User: A leucine on a helix, just beyond two consecutive glycines, marks this site on a DUF5655 domain-containing protein from Eubacteriales. How does the nanobody meet it?

The target sequence, possibly one domain of the protein, is: MDETQTLALLAFFDGRPEEAALARALLGGILLALPETQVQVQKTQITLKHRHVFAALSLPRRSRDRKDHKLTLTLGLAHRLDSPRVDIATEPYPGRWTHHLLVSTPEDLDGQLLAWLQEAYAFAQSKR

The starting nanobody is: EVQLVESGGGLVQAGGSLRLSCVASGITVSTSGLAWYRQPPGNERDWVATIQDSFINYADSVKGRFTVSRDNAKNTLYLQMNSLEPEDTATYYCWDYRNEIWGQGTLVTVSS

This is the structural model for those sequences.
């Protein structure tokens, strides 16, 4: 990430240093694994793009998860994941599944999560 | 104190094979996010491969020719390079993402 993106990330998490540190660690690991990823800091989420958005980081919806300094990782696939790690799964369009996962530590970015992110990355590239 | 030491570079004929080693201290290779990079003479450092936990990814230019592996007992990361081409000539570095530490590099020269 360049300095402008880093400053935007810190501003996104103003007053939330634990969440900022976690987001920086997760984005660093994702960019290491998937170096062509484009990061964009928006008002309510940080998007990860490969031609199209394949994942995003945001603050969790539930108060308990925010108090625990968790983040929501959202990823899009052509199929539903069957895993207890998935907090919420929705199908906003036929054949396009949105998954929300809660992440608490940099170590949550493990081989399984990276494999799902790689699949989402490839799915996004294949979209029109 | 984190240290990464690359070795195994040398001169090899096109079509040949070479295995690079990255011996780590101060981190555990099996649980670390590690990468191989290379810097061709007079050029920028290019990403080659990443390994983290069970996840492995390769640059398109090396897919099918290069393989990353680990020996946990020796705390060592390997890069097996097959079907080498002159374009693979570079100094090869291992990199630890968490500590942002590079090794010293090992030079690979592929002659035609």
């Amino acid at each position: 990430m360049d300095e402008t993106q880093t400053l935007a990330l810190l501003a996104f998490f103003d007053g939330r240093p634990e969440e900022a540190a976690l987001a920086r660690a997760l984005l660093g690991g994702i960019l290491l694994a998937l170096p062509e990823t484009q990061v964009q800091v928006q008002k309510t989420q940080i998007t990860l793009k490969h031609r199209h958005v394949f994942a995003a980081l945001s603050l969790p919806r539930r108060s308990r998860d925010r108090k625990d300094h968790k983040l929501t990782l959202t990823l899009g696939l052509a199929h539903r994941l069957d895993s207890p790690r998935v907090d919420i799964a929705t199908e906003p369009y036929p054949g396009r599944w949105t998954h929300h996962l809660l992440v608490s530590t940099p170590e949550d970015l493990d081989g399984q999560l990276l494999a799902w992110l790689q699949e989402a990355y490839a799915f996004a590239q294949s979209k029109r | 104190e984190v240290q990464l030491v690359e070795s195994g570079g040398g001169l090899v004929q096109a079509g040949g094979s070479l295995r690079l080693s990255c011996v780590a201290s101060g981190i555990t290779v099996s649980t670390s996010g590690l990468a191989w990079y290379r810097q061709p003479p007079g050029n920028e450092r290019d990403w080659v491969a990443t390994i983290q936990d069970s996840f492995i990814n390769y640059a398109d230019s090396v897919k099918g020719r290069f393989t990353v592996s680990r020996d946990n007992a020796k705390n060592t990361l390997y890069l097996q390079m097959n079907s080498l081409e002159p374009e693979d000539t570079a100094t090869y570095y291992c990199w630890d993402y968490r500590n942002e530490i590079w090794g010293q590099g090992t030079l690979v020269t592929v002659s035609s």

Advisor: All structures and effects here are computed predictions, judged at the binding interface, and none is measured. Numbering runs sequentially along each chain, with no antibody scheme.

That leucine is the target's Leu32, and the binder's Thr50, Trp95 and Tyr97 gather around it. Beside it lie Ala25, Gly28, Gly29 and Ala33, small residues that leave the helix backbone accessible. A second target stretch, from Pro106 to Gln118, mostly faces the binder's CDR2 loop.

User: What does S54D+F55K do in CDR2?

Advisor: The predicted effect is negative. The binder's Ser54 only grazes the target's Gly111 and Gln112, while Phe55 rests against the target's Ala33, Leu114 and Gln118. The mutant cannot be placed confidently, so its contacts are unknown. Losing a ring from a largely nonpolar patch could be costly, but so could the new aspartate, and the pair does not separate them.

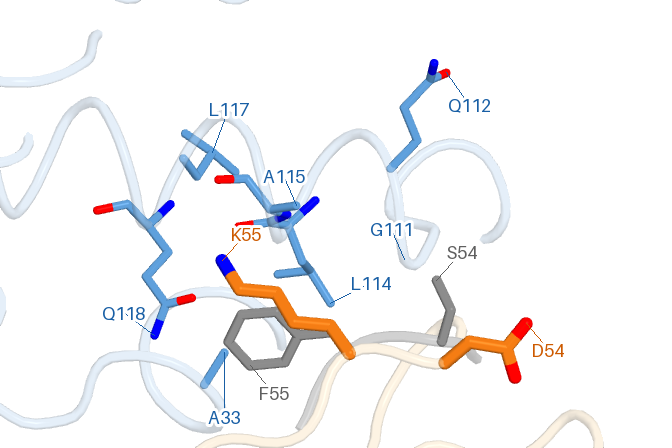
S54D+F55K is laid onto the earlier pose near the target's Ala33, Gly111, Leu114 and Gln118, with old side chains gray, new ones orange and target residues blue. Throughout, dashed lines are the polar contacts of just the one model drawn; the discussion ignores those that don't recur across predictions.

User: What about D53K, in the same loop?

Advisor: This mutant is expected to be a weaker binder than the starting design. The binder's Asp53 lies against the target's Gly111 and hydrogen bonds to its backbone. Lysine might seem suited to the nearby target acids, Glu107 and Asp110, yet no reliable pose emerges. I infer that aspartate's short reach and hydrogen bonding matter more than opposite charges.

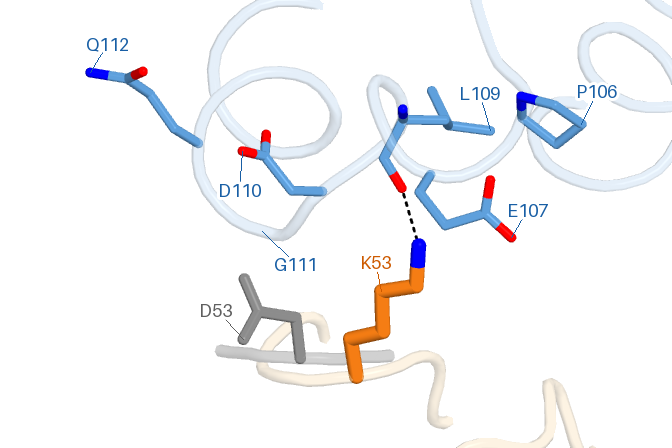
D53K is shown with the target's Glu107, Leu109, Asp110 and Gly111.

User: And F55W alone?

Advisor: Its predicted effect is negative. Tryptophan keeps the aromatic character of the binder's Phe55, but the mutant's position on the target becomes uncertain. The space among the target's Ala33, Leu114 and Gln118 may suit a single ring better than a fused pair.

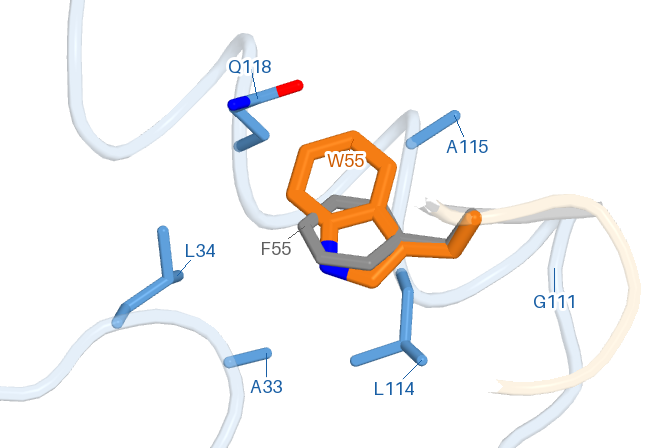
F55W is overlaid on the earlier pose beside the target's Ala33, Leu114 and Gln118.

User: How does A35V fare, in CDR1?

Advisor: We expect a weaker binder. The binder's Ala35 just brushes the target's Leu32, and the valine mutant has no dependable pose. Two extra methyl groups could crowd that leucine or the neighboring binder side chains, so a light contact need not mean spare room.

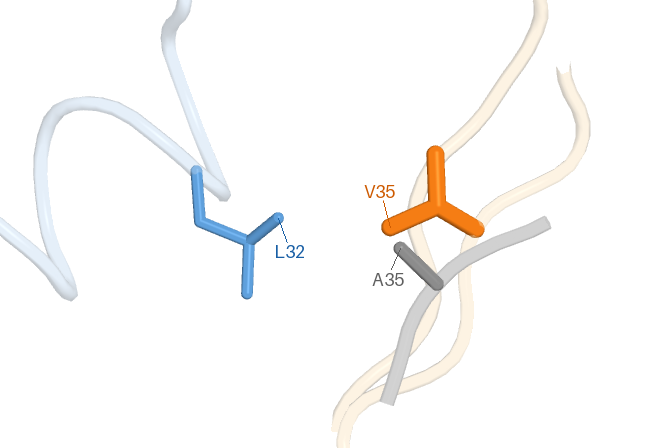
A35V is shown next to the target's Leu32.

User: What happens with Y97F in CDR3?

Advisor: The effect is predicted to be negative, so the starting nanobody remains the best design so far. Its Tyr97 lies over the target's Gly28, Gly29 and Leu32 and hydrogen bonds to the backbone of Ala25 and Gly29. Phenylalanine keeps the ring but lacks the hydroxyl, and the placement becomes unreliable. The hydroxyl may help seat the ring in this design.

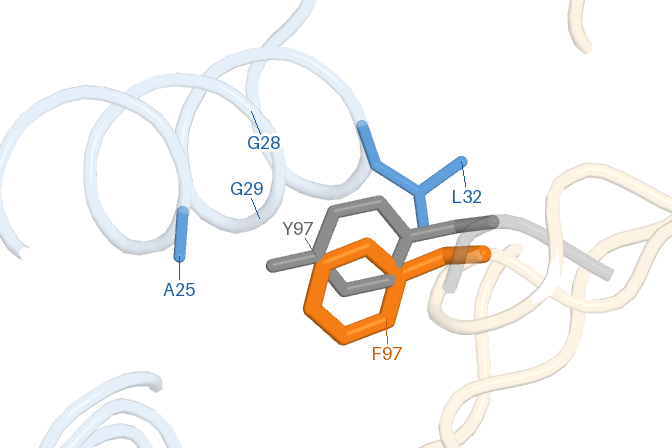
Y97F is shown against the target's Ala25, Gly28, Gly29 and Leu32.

User: What about S32A+S54T, across CDR1 and CDR2?

Advisor: The predicted effect is positive, and both changes carry forward into the best design so far. Binder position 32 has no consistent target contact as serine or alanine, and Thr54 skims the target's Gly111 and Gln112 much as serine does. The binder's Tyr97 even loses its hydrogen bond to the target's Ala25 backbone, so that bond appears dispensable. These contacts do not explain the gain, and neither change can be credited alone.

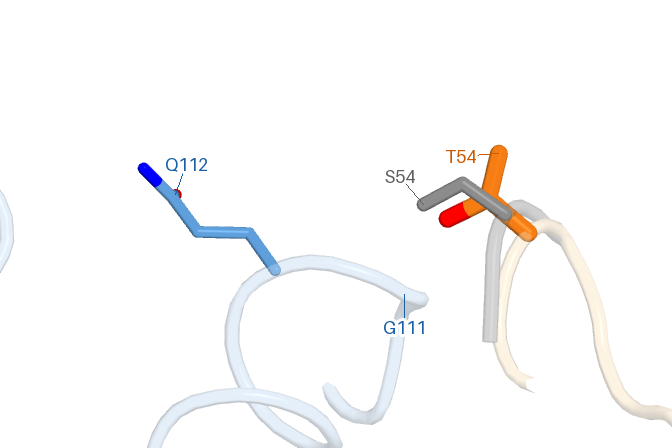
S54T is shown beside the target's Gly111 and Gln112.

User: From there, what does T54D do?

Advisor: It is expected to give a much weaker binder. The binder's Thr54 makes only glancing contact with the target's Gly111 and Gln112, yet with aspartate there is no trustworthy pose. An added negative charge beside the binder's Asp53, and near the target's Asp110, may be unwelcome. That would also fit the earlier mutant containing S54D.

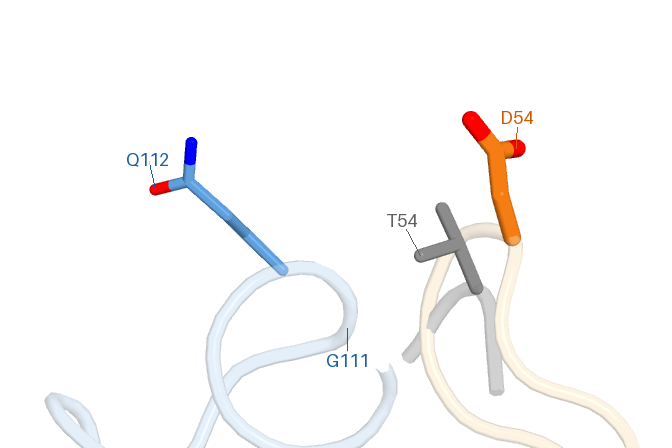
T54D is shown with the target's Gly111 and Gln112.

User: And I56T, further along CDR2?

Advisor: This one is expected to be a stronger binder, and Thr56 joins the best design so far. The binder's Ile56 has no persistent contact with the target, whereas threonine lightly touches the target's Gln118. A smaller, polar side chain may suit this edge of the interface, though so faint a contact explains little.

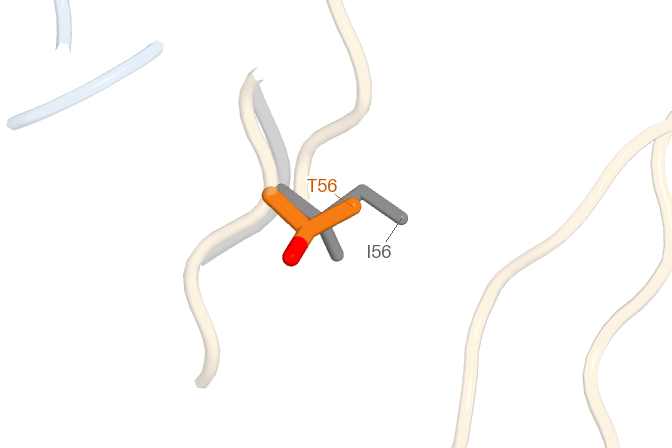
I56T is shown with no target residue close enough to be drawn.

User: What does D53N do?

Advisor: The predicted effect is negative. In the best design so far, the binder's Asp53 presses against the target's Asp110 and Gly111 and hydrogen bonds to the Gly111 backbone, despite the like charge on Asp110. Asparagine removes that charge pairing, but gives up those contacts and bonds to the target's Leu109 backbone instead. As with lysine, the original fit seems worth more than relief from repulsion.

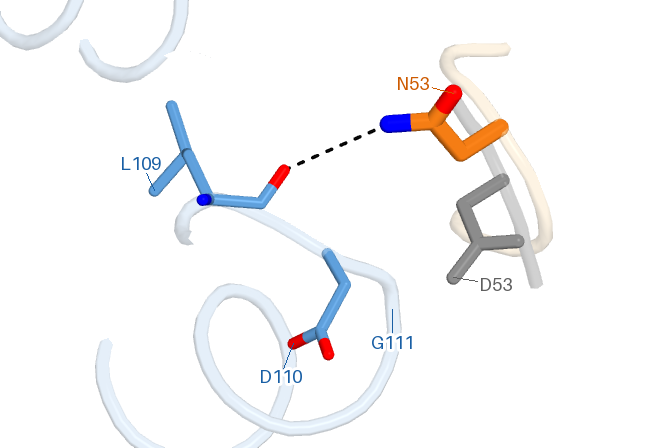
D53N is shown among the target's Leu109, Asp110 and Gly111.

User: How about T50R+Y97N, in CDR2 and CDR3?

Advisor: The predicted effect is strongly negative. The binder's Thr50 hydrogen bonds to the backbone of the target's Leu32 and nestles against Leu32 and Ala33. Tyr97, now without its earlier hydrogen bonds, still covers the target's Gly28, Gly29 and Leu32. The mutant cannot be positioned with confidence. Arginine may be too long for the first spot and asparagine too small for the second, but their shares are unknown.

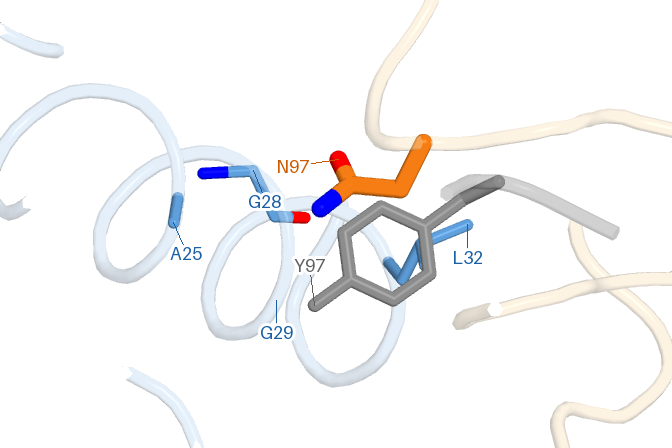
Y97N is shown facing the target's Ala25, Gly28, Gly29 and Leu32.

User: What comes of D53Y+F55W?

Advisor: A much weaker binder is expected. The changes replace the binder's Asp53, at the target's Asp110 and Gly111, and Phe55, at Ala33, Leu114 and Gln118, with bulkier rings. No convincing pose results. Crowding is plausible, and F55W is unfavorable alone in the starting design, but tyrosine's own effect is not isolated.

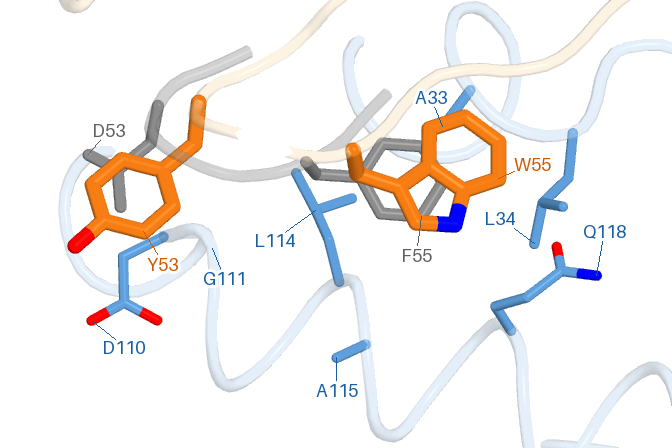
D53Y+F55W is shown near the target's Ala33, Asp110, Gly111, Leu114 and Gln118.

User: And D53L+T54N?

Advisor: Here the predicted effect is negative and large, with the binding arrangement unresolved. Leucine at binder position 53 has no polar side-chain group to offer the target's Gly111 backbone. Asparagine at 54 replaces the branched threonine that skims the target's Gly111 and Gln112. Either change, or both, could unsettle this turn of CDR2.

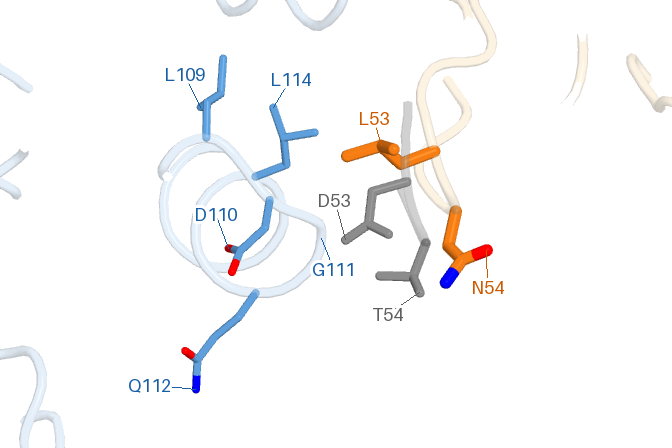
D53L+T54N is shown alongside the target's Asp110, Gly111 and Gln112.

User: What about Q52L, also in CDR2?

Advisor: The mutant is expected to be a much stronger binder and becomes the best design so far. The binder's Gln52 hydrogen bonds to the target's Leu109 backbone in the starting design, but by this stage it only leans on Leu114. Leucine keeps that contact and also reaches the target's Gly29, bridging the two helices. The likely benefit is nonpolar packing in place of an amide with no hydrogen bond to the target.

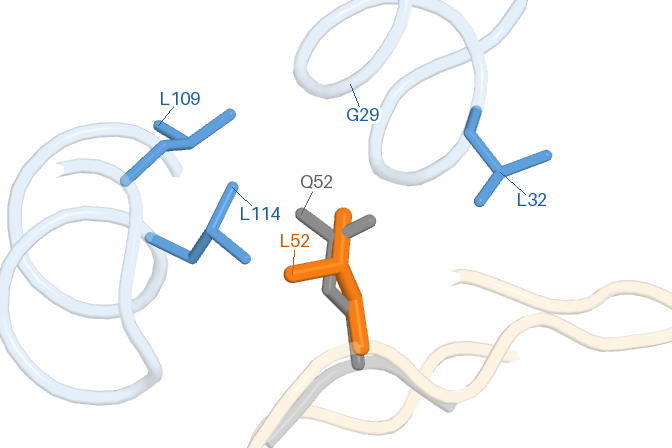
Q52L is shown amid the target's Gly29, Leu32, Leu109 and Leu114.

User: With Leu52 in place, what does G33N do in CDR1?

Advisor: Its predicted effect is sharply negative. The binder's Gly33 is only just in contact with the target's Leu32, and asparagine leaves the pose uncertain. There may be no room for its side chain, or the loop may need a backbone shape that glycine adopts more easily.

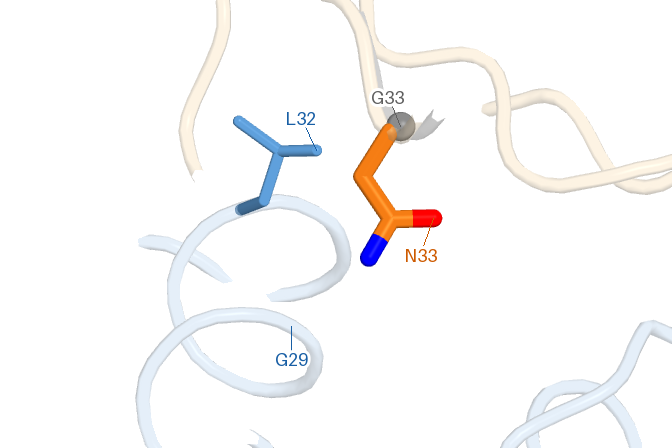
G33N is superimposed on the earlier pose near the target's Gly29 and Leu32.

User: How does F55L+Y97S fare?

Advisor: We expect a far weaker binder, and no firm placement emerges. The binder loses the Phe55 ring from the target's Ala33, Leu114 and Gln118, and the Tyr97 ring from Gly28, Gly29 and Leu32. Leucine stays hydrophobic and serine keeps a hydroxyl, but neither offers a broad, flat face. Lost packing is a reasonable inference, though it cannot be assigned to one change.

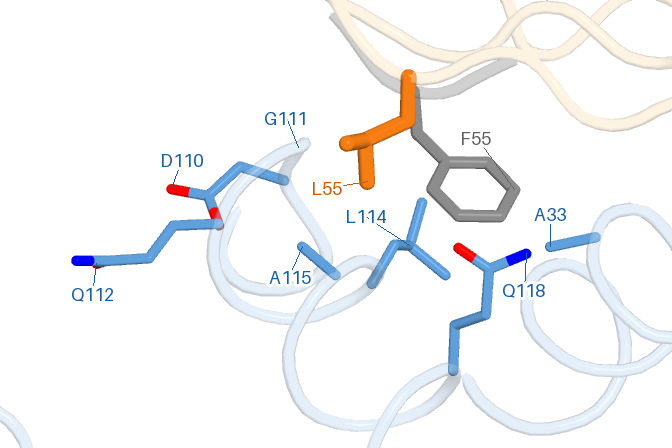
F55L is laid over the earlier pose by the target's Ala33, Leu114 and Gln118.

User: And W95V, in CDR3?

Advisor: The predicted effect is heavily negative. The binder's Trp95 sits against the target's Leu32 in the starting design but only grazes it in the best design so far. The valine mutant has no reliable pose. So light a contact hardly explains the loss, and the large ring may instead support the surrounding binder residues.

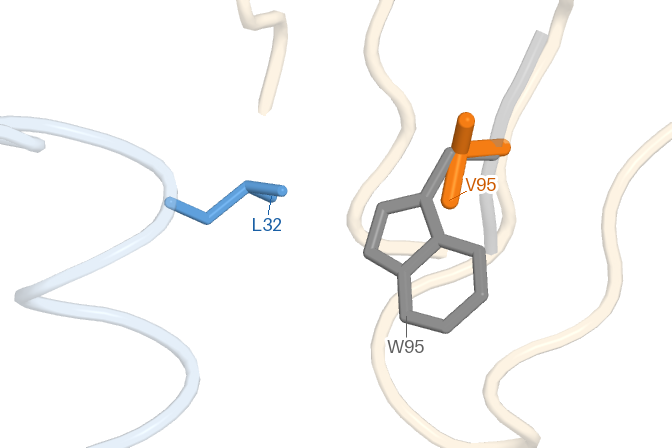
W95V is overlaid on the earlier pose beside the target's Leu32.

User: Which design is best overall, and what does this target want from a binder?

Advisor: The best carries S32A+Q52L+S54T+I56T. It has a confidently predicted interface and is expected to be a much stronger binder than the start.

Its sequence is: EVQLVESGGGLVQAGGSLRLSCVASGITVSTAGLAWYRQPPGNERDWVATILDTFTNYADSVKGRFTVSRDNAKNTLYLQMNSLEPEDTATYYCWDYRNEIWGQGTLVTVSS

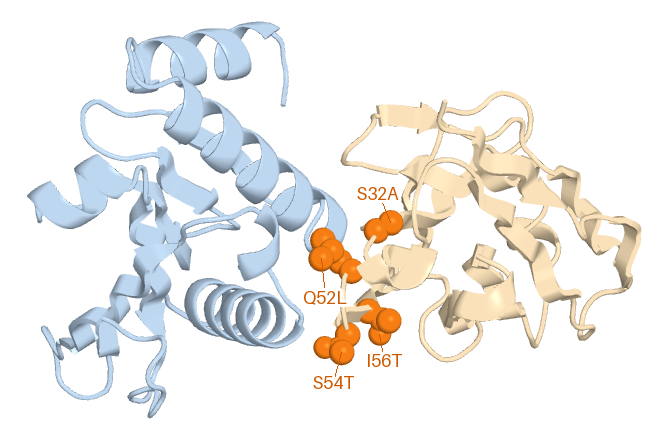
The whole final complex is shown with the target pale blue, the binder pale orange and the side chains that differ from the start as orange spheres.

The predictions favor close, largely nonpolar packing across the target's two helices. On the binder, that means leucine at 52 between the target's Gly29 and Leu114, phenylalanine at 55 against Ala33, Leu114 and Gln118, and tyrosine at 97 over Gly28, Gly29 and Leu32. Around the target's Leu32, they favor keeping the binder's Gly33 and Ala35 small and Trp95 large.

Short polar binder residues hydrogen bond to the target's backbone: Thr50 to Leu32, Asp53 to Gly111 and Asn57 to Ala33. Of these, only Asp53 is varied alone, and it is preferred despite the target's nearby Asp110. The binder's Trp47 and Arg98 also contact the target's Pro35 and Pro106, respectively, but are untested. At the edge, threonine suits binder position 56, while Ala32 and Thr54 are supported only as a pair.

The predictions argue against an acid at binder position 54, lysine or asparagine at 53, a larger ring at 55, removing the hydroxyl at 97, enlarging 33 or 35, and shrinking 95 to valine.